# Antibody variants against a DUF2695 domain protein

A glutamate on a helix of the target, a DUF2695 domain-containing protein from Bacteroidota, lies between both chains of an antibody Fv, hydrogen-bonded to the light backbone and close to a heavy-chain aspartate. All structures and binding effects here are computed predictions rather than measurements.

Target: MDKKEKERRKQIRNELRQKQQEEFEKSLPMERTSFKELFDCLDDQLRKMGCDNTNKLTTGFLEKNTIINVENVLSWLAENGGYCDCEILANVEQKFEK

Starting design: VH: EVQLVQSGAEVKKPGASVKVSCKASGYTFTRYAMHWVRQAPGQGLEWIGYILPKYGIATYRRKFQGRVTMTADTSTSTVYMELSSLRSEDTAVYYCARGIEGSDTDTFDYWGQGTLVTVSS VL: DVQVTQSPSSLSASVGDRVTITCRSSQSLLDSPLYKRVSWYLHKPGKAPQLLIYELSNRASGVPDRFSGSGSGTDFTLTISSLQPEDFATYYCQQSFAGISTFGQGTKVEIK

Predicted complex (target, then binder):
């Protein structure tokens, strides 16, 4: 494989990654900083209480922090693999750590 | 070249405990949940639980709650599953399995080779 | 806990046959904005299970297009459009809900 073809393949992959990242950012139902605060809250709370297989801690966080459209955030989390508080740490947080 | 390599077969007496290891390589260990699944002779697959290695937080099927403990050692990229108060019904092949990247930690794309645990009196 | 029941428990088929395996769940995935958390695995004795289908209908990497998944509500189907010699195995569906996973009891596909 010559160097120009390797560069072209790399460019295509980079463009696809960037498009995926842009679509992810557009999809966010609240600020990135609110997500980081949520993940930190869940990390702390789940270490103390364990997982009860609900999104109770997340719902409480969103309500306490006056997040607009709590149901939209919860639905977005579930669509991204966060059906319960543990899954939010397992599946959703990793989408922010790229 | 994701690999999950498990510890060797074990023979135990009823009432004992067993600790099975699963060493991960070829990926960022802390980004993925690690699940445990077993298959008893003549039976189907049975999910036991998972651990989040980044946090050390685990979730277990109710049937195993109180008898199973999962731990992770991030320095060696290894998870452990310890099952206590063993019974003959616990005789099975035990698999570790990595949750798939993306939205579904609960779908398993890479599996260990399996560890046979035999419980006999 | 969610219960997942496969049918049939076993079937006999010839190479080239269309094979359909059904999975029924005690709990509907349609209650959640998560898309169908249903997966299908192939398992041969002495080997680790192999992921075939995830999120109801998506083929895992390297899985031939003769495998397809579908379903809605509590009823889910794996279809093998033209059975091949390497497809004789036991198939498991899996449903996940709220961090808990459950496998069906398995369907053994045998050569006729």
């Amino acid at each position: 494989m010559d160097k120009k073809e390797k560069e072209r393949r790399k460019q295509i992959r980079n463009e696809l990654r960037q498009k995926q990242q842009e679509e992810f950012e557009k999809s966010l139902p609240m600020e990135r900083t609110s997500f980081k605060e949520l993940f930190d809250c869940l990390d702390d709370q789940l270490r103390k209480m364990g997982c009860d297989n609900t999104n109770k801690l997340t719902t409480g966080f969103l309500e306490k922090n006056t997040i607009i459209n709590v149901e939209n955030v919860l639905s977005w989390l579930a669509e991204n693999g966060g059906y319960c508080d543990c899954e939010i740490l397992a599946n959703v947080e990793q989408k922010f750590e790229k | 070249e994701v690999q999950l390599v498990q510890s060797g077969a074990e023979v135990k007496k009823p009432g004992a405990s067993v600790k099975v290891s699963c060493k991960a390589s070829g990926y960022t260990f802390t980004r993925y949940a690690m699940h445990w699944v077993r298959q008893a002779p003549g039976q189907g697959l049975e999910w036991i639980g998972y651990i989040l290695p980044k946090y050390g937080i685990a979730t277990y099927r109710r049937k195993f709650q109180g008898r199973v403990t999962m731990t992770a050692d991030t320095s060696t990229s290894t998870v452990y599953m310890e099952l206590s108060s063993l019974r003959s019904e616990d005789t099975a092949v035990y698999y570790c399995a990595r949750g798939i990247e993306g939205s579904d930690t609960d779908t398993f794309d890479y599996w260990g080779q399996g560890t046979l645990v035999t419980v006999s009196s | 806990d969610v219960q997942v029941t496969q049918s049939p428990s076993s079937l006999s088929a010839s190479v080239g046959d269309r094979v359909t395996i059904t999975c029924r769940s005690s709990q509907s995935l349609l209650d959640s904005p998560l898309y169908k958390r249903v997966s299908w695995y192939l398992h041969k004795p002495g080997k680790a299970p192999q992921l075939l289908i995830y999120e109801l209908s998506n083929r895992a990497s390297g899985v031939p297009d003769r495998f397809s998944g579908s379903g809605s509500g509590t009823d889910f189907t794996l279809t093998i459009s033209s059975l091949q010699p390497e497809d004789f195995a036991t198939y498991y569906c899996q449903q996940s809900f709220a961090g808990i996973s459950t496998f069906g009891q398995g369907t053994k596909v045998e050569i006729k």

Numbering is sequential along each chain. Each mutant is built on the best design so far, and its replacements carry forward only where stated.

## Arginine for heavy Tyr55, tyrosine for heavy Glu101

In CDR-H2, heavy Tyr55 packs against target Asp43 and Leu89 and hydrogen-bonds to Arg47 and Glu93. In CDR-H3, heavy Glu101 grazes target Gln94. Against the starting design, the predicted binding advantage goes to the mutant, and both replacements carry forward.

Arginine forms salt bridges with target Asp40, Asp43 and Glu93, while tyrosine rests on Gln94. Charge pairing plausibly helps, although this mutant cannot separate the two effects.

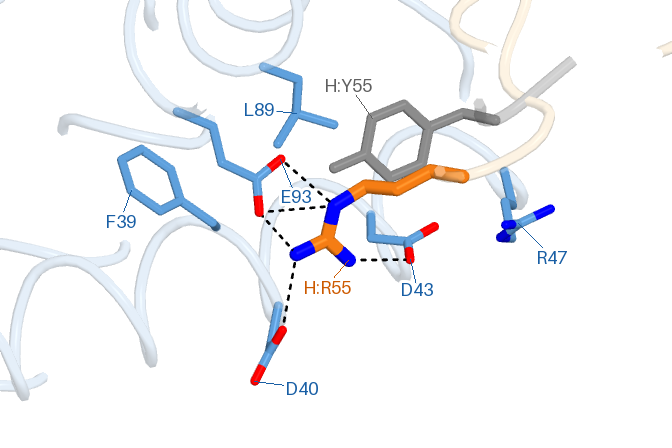
Arginine (orange) replaces heavy Tyr55 (gray) near target Asp40, Asp43 and Glu93 (blue). In every panel, a dashed line is a polar contact in that particular model; the text goes by what most predictions agree on, which may be fewer bonds.

## Histidine in place of heavy Tyr50

Heavy Tyr50, in CDR-H2, lies against target Ala90. Judged against the best design so far, histidine confers diminished predicted binding. It makes no steady target contact, suggesting that the smaller, more polar ring covers the alanine poorly.

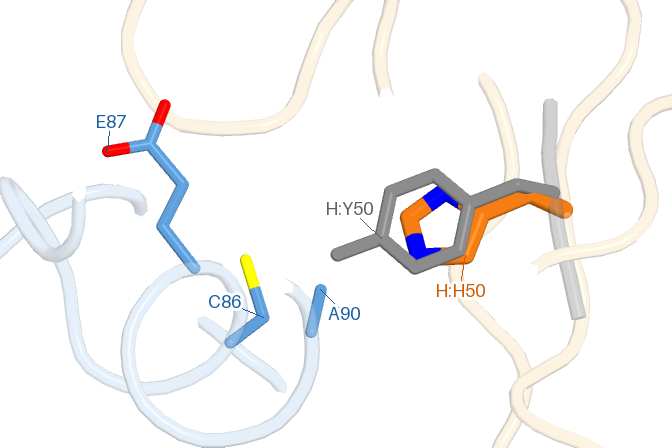
Histidine replaces heavy Tyr50 near target Cys86, Glu87 and Ala90.

## Asparagine for heavy Ile57, valine for heavy Thr59

In CDR-H2, heavy Ile57 packs against target Asp43 and Arg47, and heavy Thr59 brushes target Cys86. By prediction, this mutant is probably a worse binder. Asparagine hydrogen-bonds to the isoleucine's partners and valine packs against the cysteine, but the new bonds may not repay the loss of isoleucine's nonpolar surface.

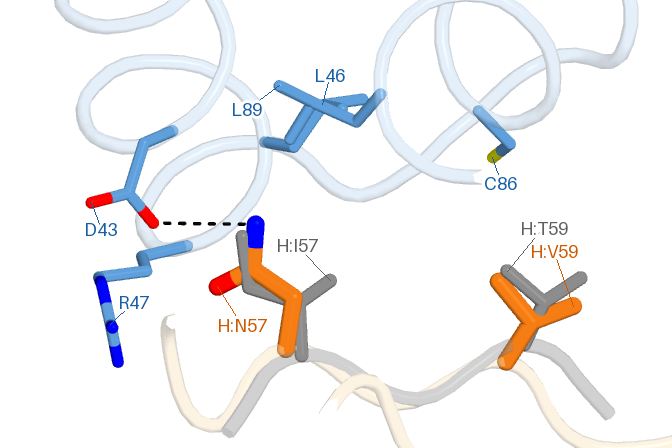
Asparagine and valine replace heavy Ile57 and Thr59 near target Asp43, Arg47 and Cys86.

## Serine in place of light Ala98

Light Ala98, in CDR-L3, touches target Asn53 and Tyr83, and its backbone hydrogen-bonds to Glu87. Computed affinity declines relative to the best design so far. Serine bonds to the backbone of target Asn53 and gives up Tyr83 and Glu87, though these shifts alone do not explain the decline.

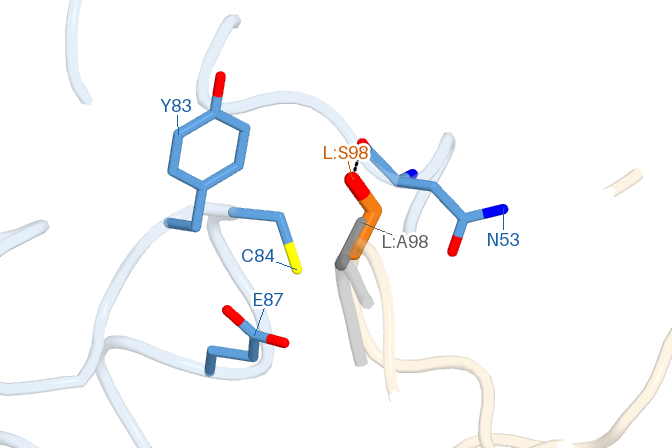
Serine replaces light Ala98 near target Asn53, Tyr83 and Glu87.

## Histidine in place of light Pro33

Light Pro33, in CDR-L1, rests on target Ala78. The replacement leaves predicted affinity about unchanged. Histidine lies against target Glu79 instead, perhaps an even trade of peripheral contacts.

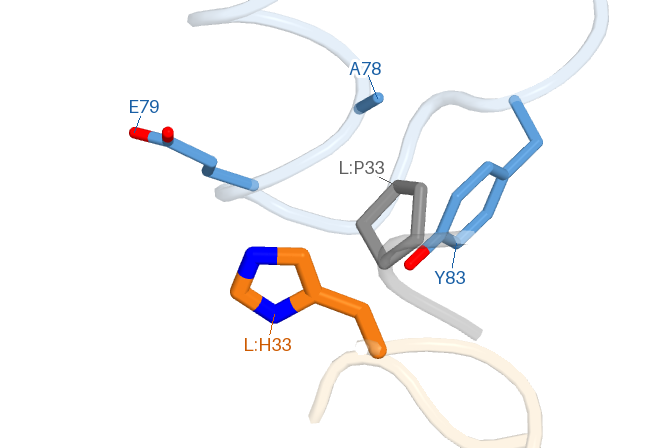
Histidine replaces light Pro33 near target Ala78 and Glu79.

## Lysine in place of light Ala98

Light Ala98 contacts target Asn53, Tyr83 and Glu87. In modelled binding, lysine ties with the best design so far. It packs against target Asn53 and Cys84, and its backbone bonds to Asn53. It loses the same partners as serine, but its longer chain may compensate through packing.

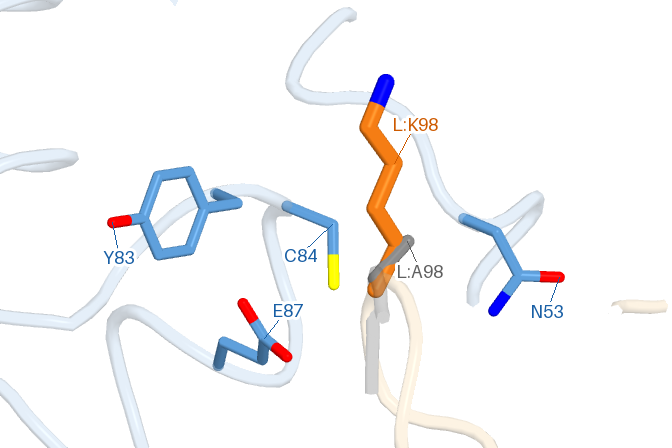
Lysine replaces light Ala98 near target Asn53 and Cys84.

## Aspartate for heavy Ile57, histidine for heavy Ser103

Heavy Ile57 lies on target Asp43 and Arg47, while heavy Ser103, in CDR-H3, skims target Asn91. The pair confers greatly diminished predicted binding, and no reliable pose emerges. Aspartate may repel target Asp43, or histidine may crowd the interface.

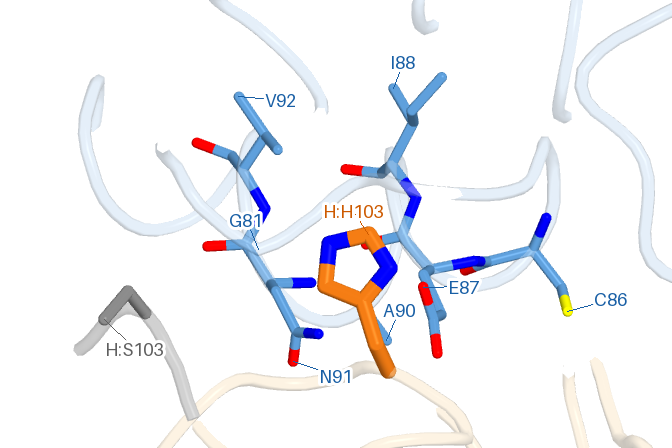
Histidine replaces heavy Ser103 near target Glu87 and Asn91, with the mutant overlaid on the earlier pose.

## Glutamate for heavy Arg31, arginine for light Gly99

Heavy Arg31, in CDR-H1, hydrogen-bonds to the backbone of target Lys98. The backbone of light Gly99, in CDR-L3, bonds to target Glu87. This mutant is expected to be a far worse binder and cannot be placed with confidence. Arginine may not fit the glycine's space, and the charge reversal may also contribute.

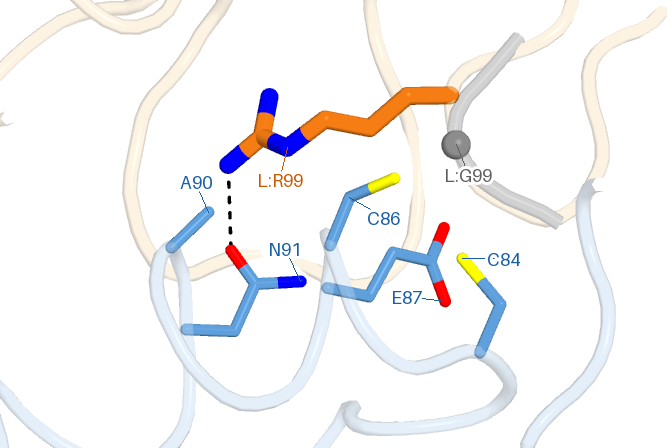
Arginine replaces light Gly99 near target Cys86 and Glu87.

## Lysine for heavy Arg55, leucine for light Phe97

Heavy Arg55 pairs with target Asp40, Asp43 and Glu93, while light Phe97, in CDR-L3, grazes target Tyr83 and Glu87. Computed affinity declines. Lysine keeps only the Glu93 salt bridge, leucine hardly reaches the target, and neighbouring heavy Tyr50 and Lys54 lose contacts. Arginine's broad guanidinium group probably spans the acids better, though the leucine may share responsibility.

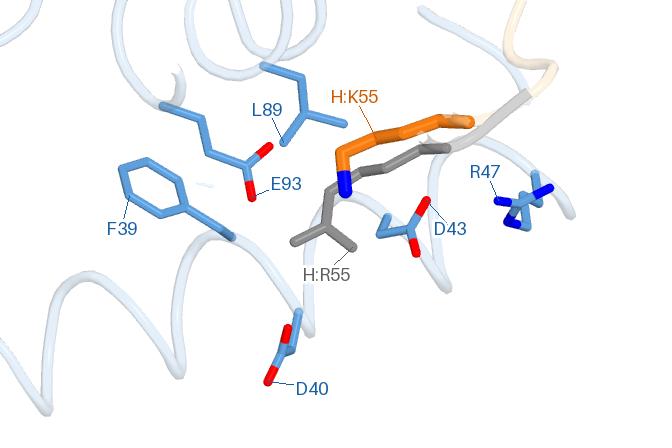
Lysine replaces heavy Arg55 near target Asp40, Asp43 and Glu93.

## Histidine in place of light Arg37

Light Arg37, in CDR-L1, forms a salt bridge with target Glu87 and hydrogen-bonds to the Gly81 backbone. The replacement sharply lowers predicted affinity, leaving no dependable pose. Shorter and mostly neutral, histidine probably cannot offset the glutamate's charge beside heavy Asp106.

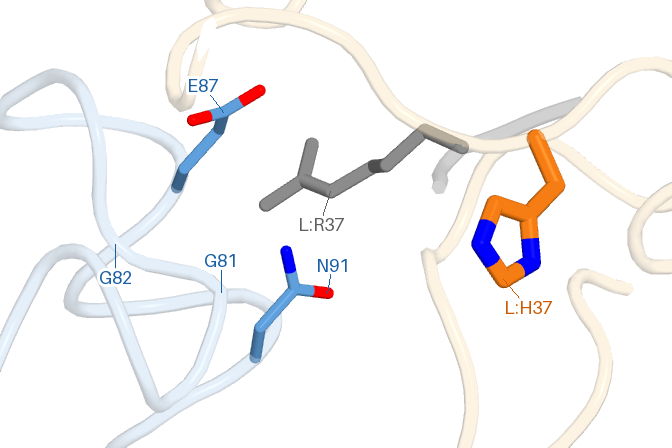
Histidine replaces light Arg37 near target Gly81 and Glu87.

## Leucine for heavy Thr59, lysine for light Ala98

Heavy Thr59 brushes target Cys86, and light Ala98 meets target Asn53, Tyr83 and Glu87. The predicted advantage goes to the best design so far. Leucine packs against target Cys51 and Cys86, while lysine makes only backbone bonds, to Asn53 and Glu87. Since lysine alone is neutral, the leucine or the combination seems responsible.

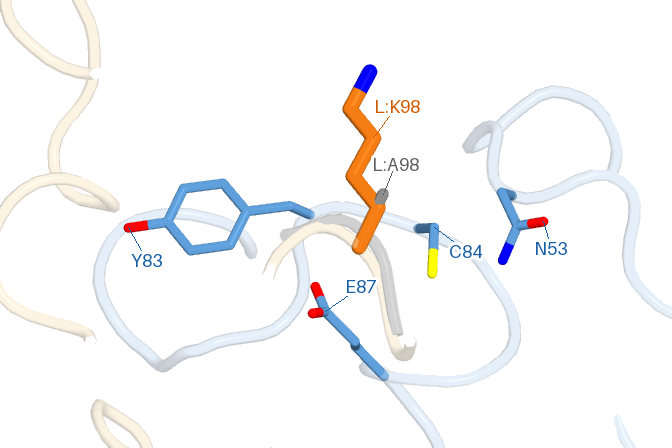
Lysine replaces light Ala98 near target Asn53 and Glu87.

## Lysine in place of heavy Ile57

Heavy Ile57 sits against target Asp43 and Arg47. Lysine confers diminished modelled binding. It packs only against target Leu46, and its charge may be unwelcome beside Arg47. Together with the asparagine and aspartate mutants, this suggests a preference for a nonpolar side chain.

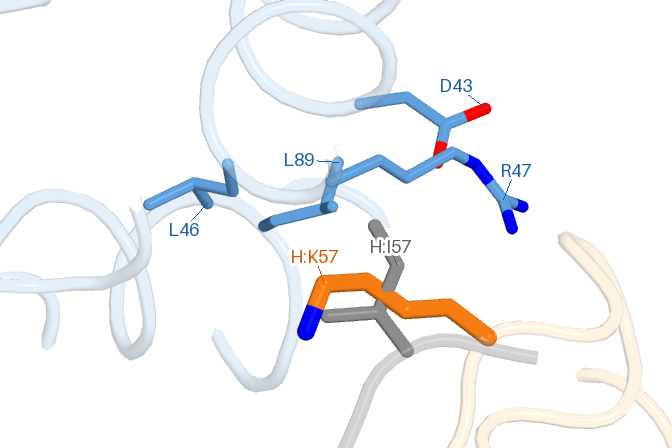
Lysine replaces heavy Ile57 near target Leu46 and Arg47.

## Lysine for heavy Arg31, leucine for heavy Thr59

Heavy Arg31 bonds to the backbone of target Lys98, and heavy Thr59 grazes target Cys86. By prediction, the change is probably neutral. Lysine only skims target Gln94, Glu97 and Lys98, as leucine does Cys51 and Cys86. The arginine's hydrogen bond appears dispensable.

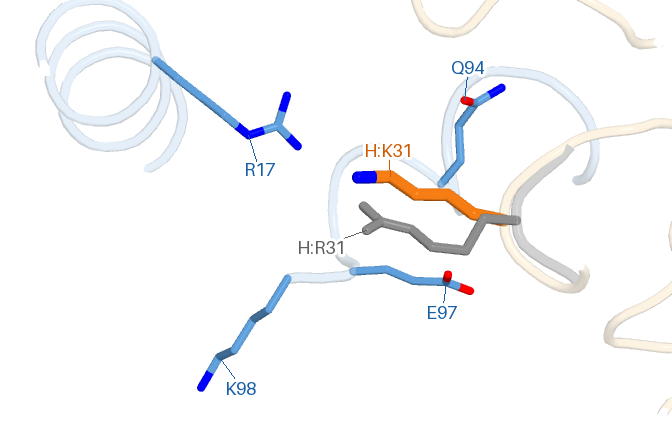
Lysine replaces heavy Arg31 near target Gln94, Glu97 and Lys98.

## Glutamate for heavy Tyr101, serine for light Ala98

Heavy Tyr101 rests on target Gln94, and light Ala98 contacts target Asn53, Tyr83 and Glu87. Computed affinity is on par with the best design so far. Glutamate scarcely reaches target Gln94, and serine engages Asn53. The contacts do not explain why serine's earlier cost disappears, but the tie points to heavy Arg55 as the likelier source of the first mutant's gain.

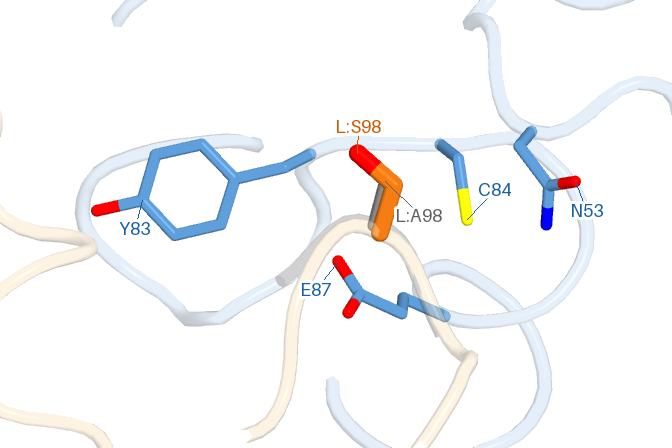
Serine replaces light Ala98 near target Asn53 and Tyr83.

## Lysine for heavy Leu52, asparagine for light Gly99

Heavy Leu52, in CDR-H2, covers target Leu89 and Ala90, and the light Gly99 backbone bonds to target Glu87. The pair greatly lowers predicted affinity, and the pose becomes uncertain. Burying a charge on nonpolar surface or adding bulk at the glycine could each account for this.

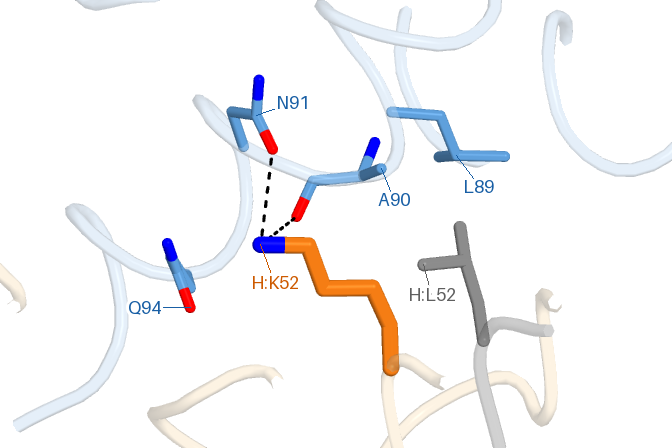
Lysine replaces heavy Leu52 near target Leu89 and Ala90.

## Arginine for heavy Lys54, histidine for heavy Tyr101

Heavy Lys54, in CDR-H2, forms salt bridges with target Glu93 and Glu97, while heavy Tyr101 lies on target Gln94. The predicted advantage goes to the mutant, and both replacements carry forward.

Arginine retains the bridge to target Glu97, histidine both packs against and hydrogen-bonds to Gln94, and heavy Ile57 gains contact with target Leu46. The added bond may help, but neither replacement is tested alone.

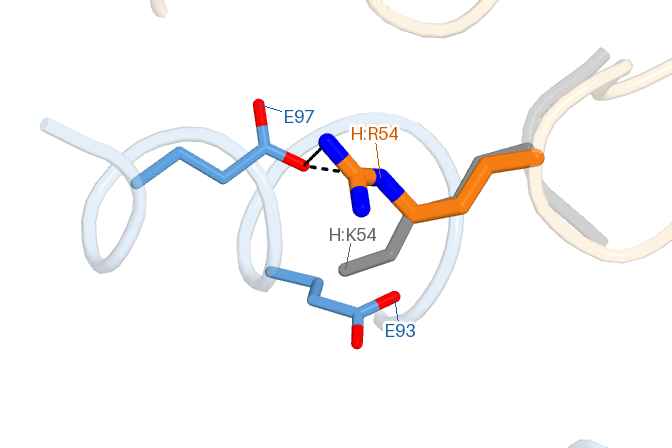
Arginine replaces heavy Lys54 near target Glu93 and Glu97.

## Proline in place of heavy Asp104

Heavy Asp104, in CDR-H3, only brushes target Asn91. Judged against the best design so far, proline confers improved predicted binding and is kept. It packs against target Asn91 and Gln94, although heavy His101 loses its hydrogen bond. Proline may also stiffen the loop, and it removes a negative charge facing an acidic surface.

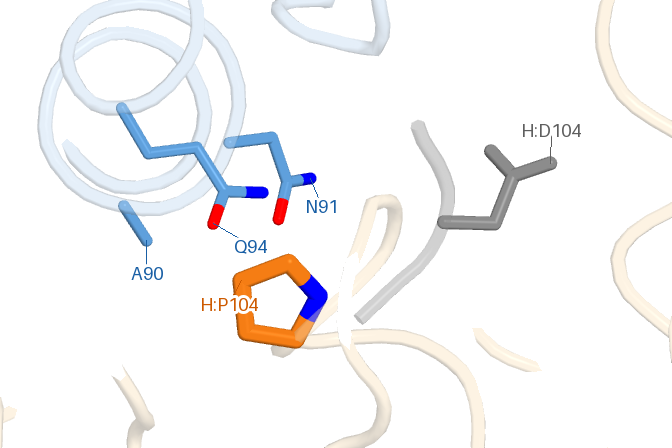
Proline replaces heavy Asp104 near target Asn91 and Gln94, with the old binder overlaid on the new pose.

## The final design and the target's preferences

The best design overall carries heavy Arg54, Arg55, His101 and Pro104. Its interface is modelled with confidence, and it is predicted to bind far better than the start.

Final design: VH: EVQLVQSGAEVKKPGASVKVSCKASGYTFTRYAMHWVRQAPGQGLEWIGYILPRRGIATYRRKFQGRVTMTADTSTSTVYMELSSLRSEDTAVYYCARGIHGSPTDTFDYWGQGTLVTVSS VL: DVQVTQSPSSLSASVGDRVTITCRSSQSLLDSPLYKRVSWYLHKPGKAPQLLIYELSNRASGVPDRFSGSGSGTDFTLTISSLQPEDFATYYCQQSFAGISTFGQGTKVEIK

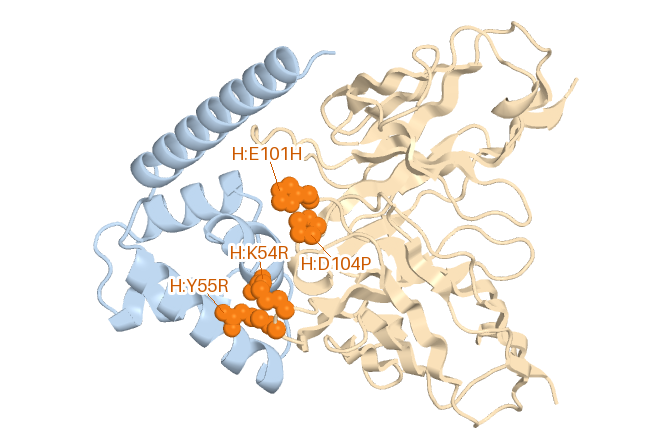
The final complex shows the target in pale blue, the binder in pale orange and the changed side chains as orange spheres.

The predictions favor positive side chains facing the target's acids: heavy Arg55 at target Asp40, Asp43 and Glu93, heavy Arg54 at target Glu93 and Glu97, and light Arg37 at target Glu87. They also favor nonpolar packing, with heavy Tyr50 and Leu52 around target Ala90, heavy Ile57 along target Leu46 and Arg47, and heavy Pro104 against target Asn91 and Gln94.

They argue against histidine at light 37 or heavy 50, and against polar or charged residues at heavy 57. Charge at heavy 52 and anything larger than glycine at light 99 also look unfavorable, although that evidence comes only from paired replacements.